Reading the interface between a nanobody and a PRC-barrel protein

The starting design is a nanobody (VHH) set against a PRC-barrel domain-containing protein from the DPANN group. All structures and binding outcomes here are computed predictions, and none is an experimental measurement.

Target sequence: MLKIKKISEMIGMKVFTDSGEFFGEIEEANLLDNKIESWRMRVARESNVSSFLGGARGIIVPHQFVKSVGDVVIISKAAIPSASSEESDEII

Starting binder: QLQLVESGGGLVQAGGSLRLSCTASGSAYGMGWFRQGPGKEREFVAYINVGSGSTYYADSVKGRFTISRDNAKNTLYLQMNSLKSEDTAVYYCAAITEGDVYEYVWGKGTRVTVSS

Predicted structure:
Amino acid sequence: MLKIKKISEMIGMKVFTDSGEFFGEIEEANLLDNKIESWRMRVARESNVSSFLGGARGIIVPHQFVKSVGDVVIISKAAIPSASSEESDEII
Amino acid sequence: QLQLVESGGGLVQAGGSLRLSCTASGSAYGMGWFRQGPGKEREFVAYINVGSGSTYYADSVKGRFTISRDNAKNTLYLQMNSLKSEDTAVYYCAAITEGDVYEYVWGKGTRVTVSS
């Protein structure tokens, strides 16, 4: 069953990648026209991904990378640039 | 300000191939391709980290599309093979800029039409 989620309730929600890595939390939703376009996400200093962002406080992630919203937000790992992603070369 | 210029779109028959290009006016942390089909939302296609060369693909294009980059020319490529009618879309080049908060910058898009 689909549930309505308020944007105000999403602020501060924990964000994980679809590989189970903790990223940080939702700060803001950005609208374009009548749709959510992107999400401003703060990177947590204790997250394993913080080093890949080169000291940035976070990243504005297009909504298309958000895979699910429940008690937490799940995003595709492709939304967070990484130095290691050998998985994409293992097609065969 | 980082600027992105796409090219290479056009009309192609199903089963055919097409190569898209995107030239960046400066450095980016990562670059990728998104697309928006008729009556659909914009969706992720492929992404490459500029530094590491690591690549990511949407499931719908894995094995058919290949993203690559020529660092000397600041040019991103998308080789599209085995094209299907559902690949018809405007393809947007995107780049992640560096800063206090990283963000995406978008090109104007190039149209790809796959006829059956």

Residues are numbered sequentially along each chain, without an antibody numbering scheme. The binder's third hypervariable loop, CDR3, lies along target R57 to P62, with binder D100 and Y102 forming backbone hydrogen bonds to that stretch. Binder F34, F44 and Y104 gather around target F65, while binder Y29, Y47 and I96 rest against target P81. Binder E41 and R42 form salt bridges with target K35 and E37, respectively. Every mutation below is in the binder and is made on the best design so far.

Problem: Binder V101 lies against target R40, I59 and I60. What does V101T do?

Solution: Computed binding goes down sharply, and the variant has no reliable pose. Threonine keeps valine's shape but trades a methyl for a hydroxyl, which probably suits the target's isoleucines poorly.

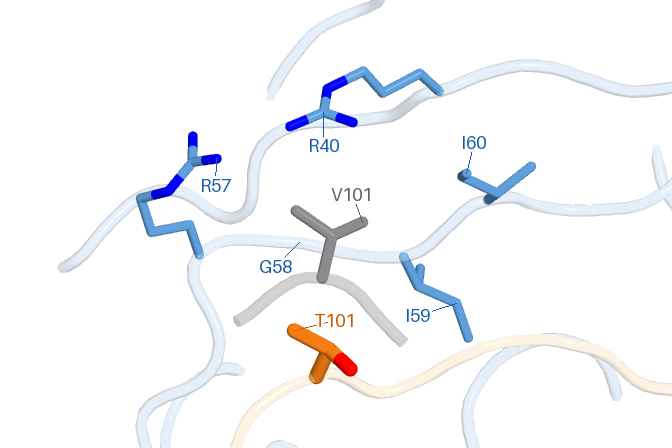
V101T is overlaid on the earlier pose, with the old side chain gray, the new one orange and target residues, including R40, I59 and I60, blue. Each close-up shows one of several predicted models, with close polar atoms joined by dashes; the description keeps to bonds found in a majority of the models.

Problem: Binder D100 meets target R57 through packing, a salt bridge and a backbone hydrogen bond. How does D100Y fare?

Solution: The variant is a far poorer predicted binder, and its placement is uncertain. Tyrosine has no negative charge to pair with the arginine, so loss of the salt bridge is a likely cause.

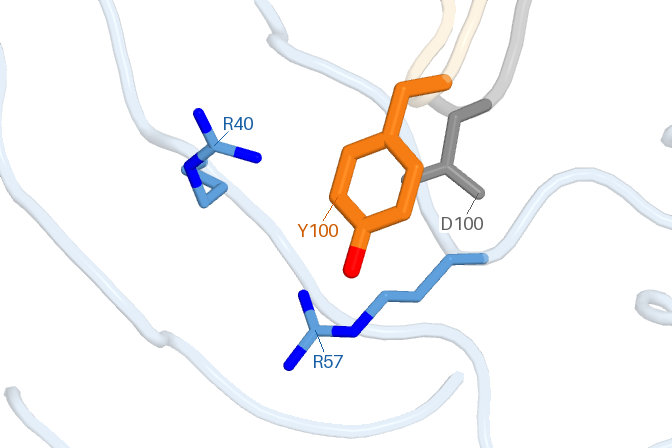
D100Y is shown with target R40 and R57.

Problem: V101Q puts a longer side chain where valine touches target R40, I59 and I60. What follows?

Solution: Predicted affinity falls steeply, with no dependable pose to inspect. Like threonine, glutamine brings a polar group to a patch that seems to need nonpolar surface.

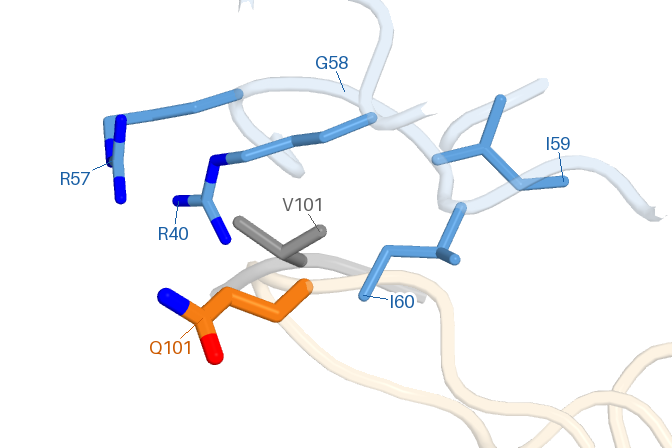
V101Q is overlaid on the earlier pose beside target R40, I59 and I60.

Problem: Binder N49 only grazes target P81 and S82. What is the effect of N49F?

Solution: The variant is predicted to bind more weakly. No clear binding arrangement emerges, but a bulky ring may be hard to fit beside the target backbone here.

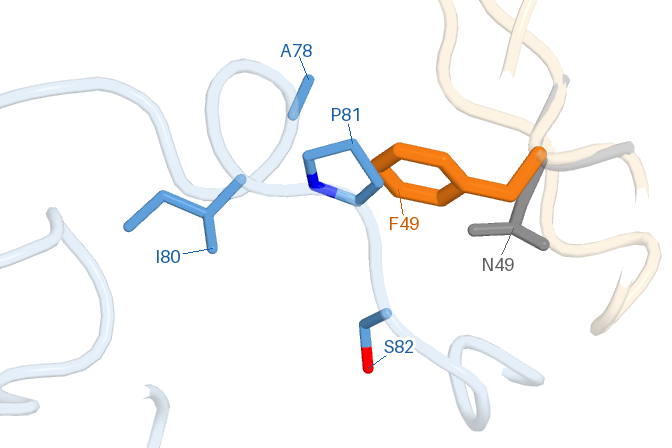
N49F is overlaid on the earlier pose near target I80, P81 and S82.

Problem: Binder S52 brushes target S82. What happens with S52I?

Solution: Computed binding stays about the same, so the mutation is not kept. The isoleucine rests against target S82, and binder I96 gains contact with target I59. Added contact evidently need not bring a predicted benefit.

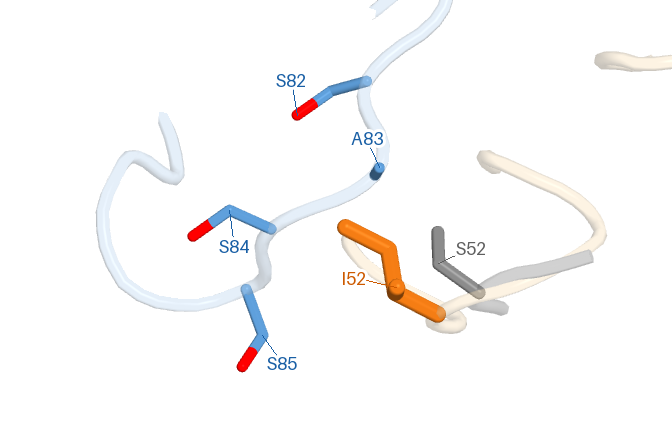
S52I is shown with target S82, A83, S84 and S85.

Problem: Binder I96 leans on target P81. How does the shorter side chain of I96V compare?

Solution: Predicted affinity is essentially unchanged, and isoleucine stays. Valine still reaches target P81, which probably explains why the trim is tolerated.

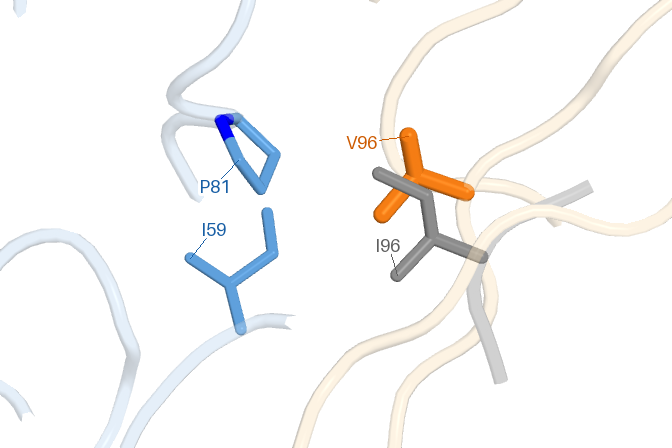
I96V is shown with target I59 and P81.

Problem: Binder S54 has no consistent contact with the target. What comes of adding a positive charge with S54K?

Solution: The variant is about as likely to bind, by the model, and is set aside. Lysine just skims target A83, suggesting a peripheral position.

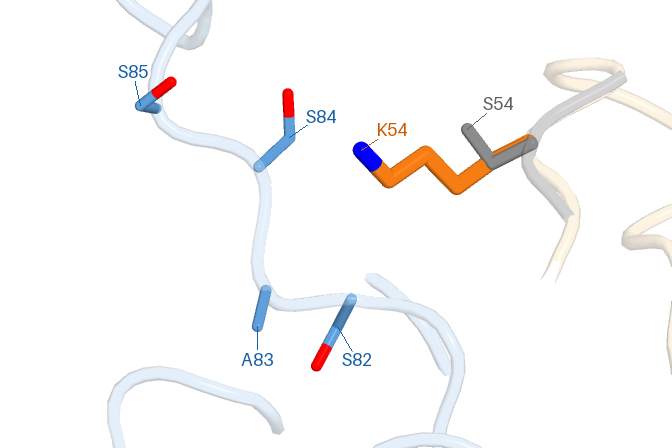
S54K appears beside target S82 to S85.

Problem: D100P replaces the binder aspartate that pairs with both the backbone and the charge of target R57. What is the result?

Solution: Computed binding goes down, and the pose is unresolved. Proline lacks the charge, as tyrosine does, and also restricts the backbone and has no amide hydrogen. Any of these could disturb the pairing.

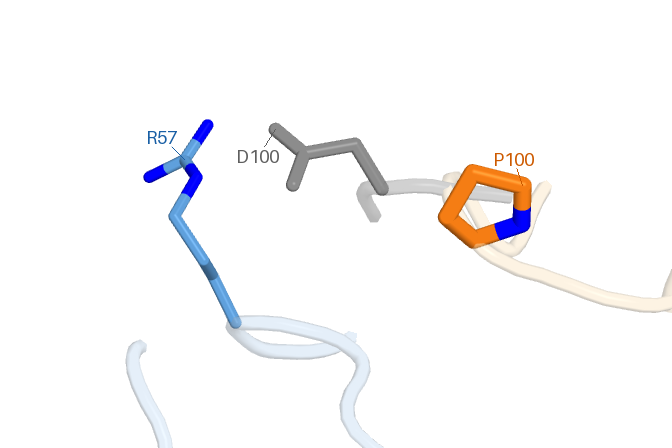
D100P is overlaid on the earlier pose next to target R57.

Problem: Binder Y29 rests against target P81. How does Y29M affect the design?

Solution: Predicted affinity holds roughly level, and tyrosine is retained. Methionine makes no lasting target contact, so this ring's contact with the proline appears dispensable.

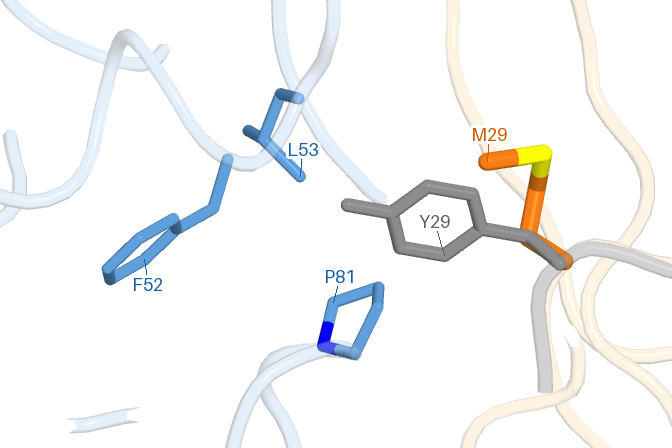
Y29M is shown with target F52, L53 and P81.

Problem: Binder G99, in CDR3, lightly touches target A56. What does G99W bring?

Solution: The variant is far less likely to bind, by the model, and cannot be placed reliably. The loop may depend on glycine's small size or on its freedom to adopt unusual backbone angles.

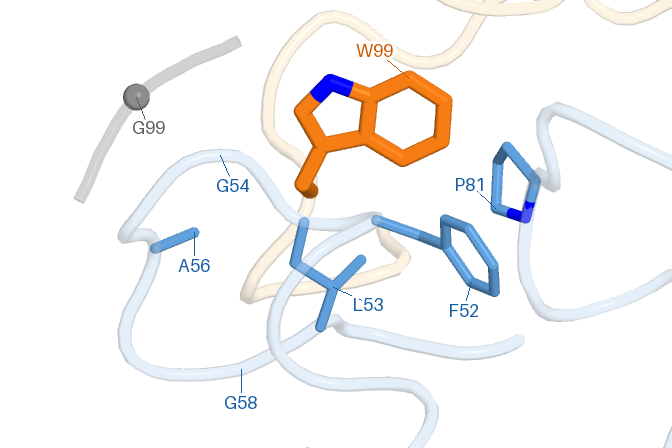
G99W is overlaid on the earlier pose among target F52, L53, A56 and P81.

Problem: V101Y puts an aromatic ring where valine meets target R40, I59 and I60. How does it fare?

Solution: Predicted affinity rises, and this becomes the best design so far. Tyrosine keeps those contacts, extends to target R57 and G58, and hydrogen bonds to target E27, although binder Y102 loses its hydrogen bond to the backbone of target L53. Unlike threonine or glutamine, tyrosine can probably cover the nonpolar patch while carrying its polar tip to a partner.

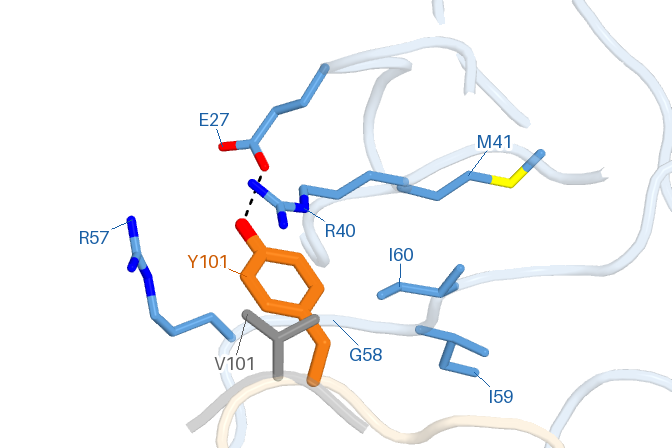
V101Y is shown with target E27, R40 and R57 to I60.

Problem: With V101Y in place, binder N49 makes only glancing contact with target I80, P81 and S82. What does N49D do?

Solution: The variant is predicted to bind much more tightly, and N49D is carried forward. Aspartate hydrogen bonds to the backbone of target S82. Its compact carboxylate is a good acceptor for a backbone NH, which may explain the contrast with phenylalanine.

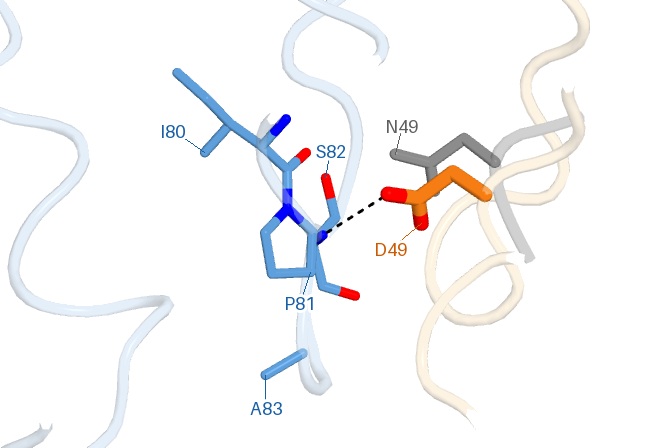
N49D is shown with target I80, P81, S82 and A83.

Problem: In the N49D/V101Y design, binder S52 still brushes target S82. What follows from S52N?

Solution: Computed binding goes down, so serine stays. Asparagine forms a hydrogen bond to target S82, and the contacts do not explain the decline.

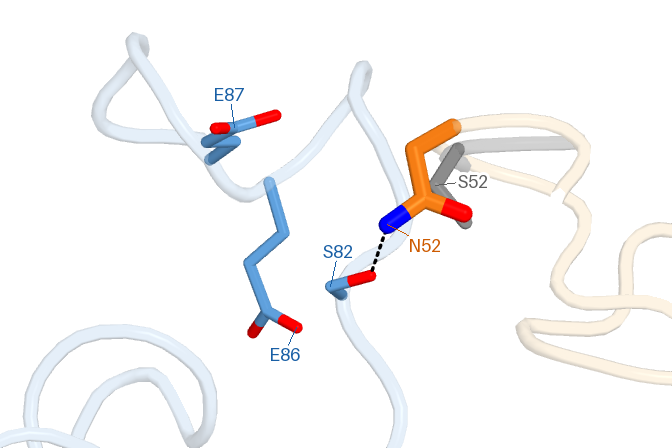
S52N appears with target S82, E86 and E87.

Problem: G99A adds a methyl group to the binder glycine that grazes target A56. What happens?

Solution: Predicted affinity falls sharply, and glycine is retained. Alanine makes the same faint contact, so the contacts offer no explanation. Since both a small and a large replacement are costly, the loop probably needs glycine's backbone freedom.

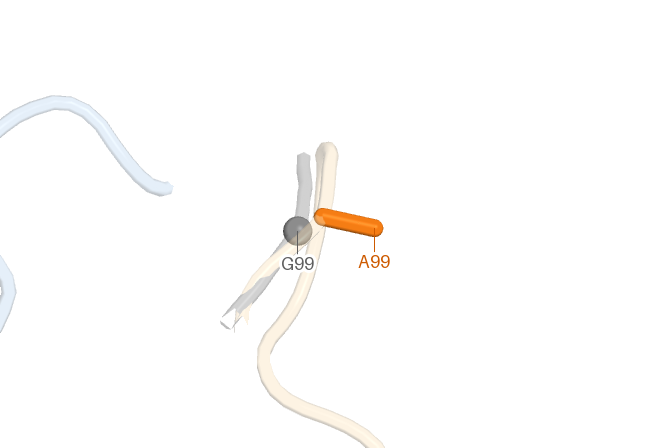
G99A is shown with no target residue close enough to be drawn.

Problem: Binder Y56 lies against target K77 and A78. How does Y56I compare?

Solution: This is a much poorer predicted binder and is not kept. Isoleucine touches target A78 but loses K77, while binder Y102 regains its hydrogen bond to the backbone of target L53. The reach and flat face of tyrosine may cover this helical patch better than a branched side chain can.

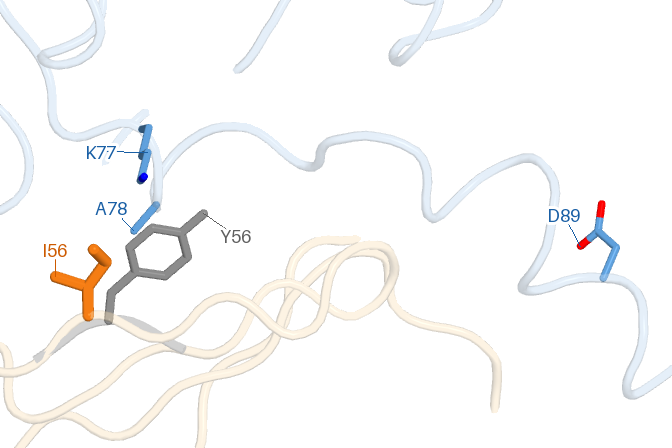
Y56I is shown with target K77, A78 and D89.

Problem: I96L shifts the branch point of the binder side chain that leans on target P81. What is the effect?

Solution: Computed binding goes up, and the mutation is kept. Leucine touches the same proline that isoleucine and valine do, so the contacts alone do not explain the gain. Its shape may fit the ring more comfortably.

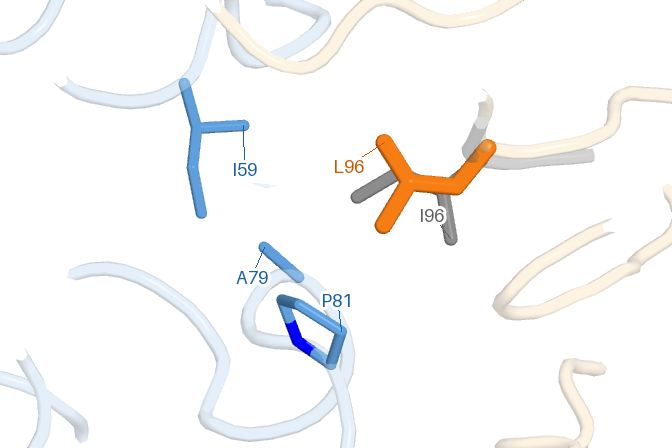
I96L is shown with target I59, A79 and P81.

The best design overall is N49D/I96L/V101Y. It is a far better predicted binder than the start, and its interface is modelled with confidence.

Final binder: QLQLVESGGGLVQAGGSLRLSCTASGSAYGMGWFRQGPGKEREFVAYIDVGSGSTYYADSVKGRFTISRDNAKNTLYLQMNSLKSEDTAVYYCAALTEGDYYEYVWGKGTRVTVSS

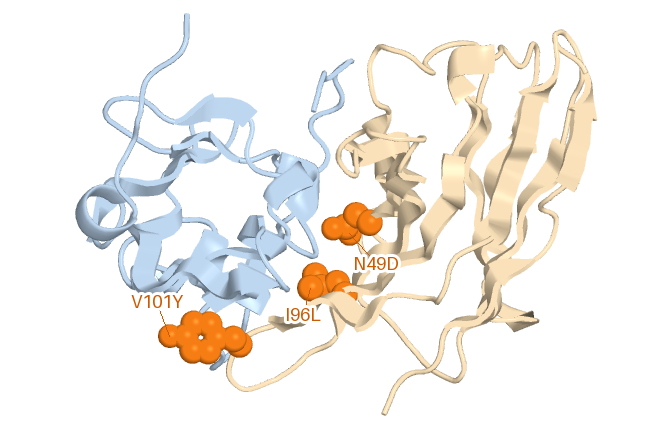
The whole final complex is shown with the target pale blue, the binder pale orange and the side chains of N49D/I96L/V101Y as orange spheres.

Against this target, the predictions favor a CDR3 that pairs with the backbone of target R57, G58 and I60. Within that binder loop they favor glycine at 99, aspartate at 100 to meet target R57, and tyrosine at 101 to cover target I59 and I60 while reaching E27. Along target K77 to S82, they favor tyrosine at binder position 56, a small hydrogen bond acceptor, aspartate, at 49, and an aliphatic side chain, preferably leucine, at 96. Binder F34, F44, Y47, Y102, Y104 and W106 supply further aromatic packing, much of it around target P62 and F65, though no variant tests them.

The predictions disfavor threonine or glutamine at binder position 101, phenylalanine at 49, asparagine at 52, isoleucine at 56, and replacing G99 or D100. Binder positions 29 and 54 each tolerate the one mutation tried. An extra contact or hydrogen bond is no guarantee of higher predicted affinity, which appears to depend on matching each side chain's shape and polarity to the patch it faces.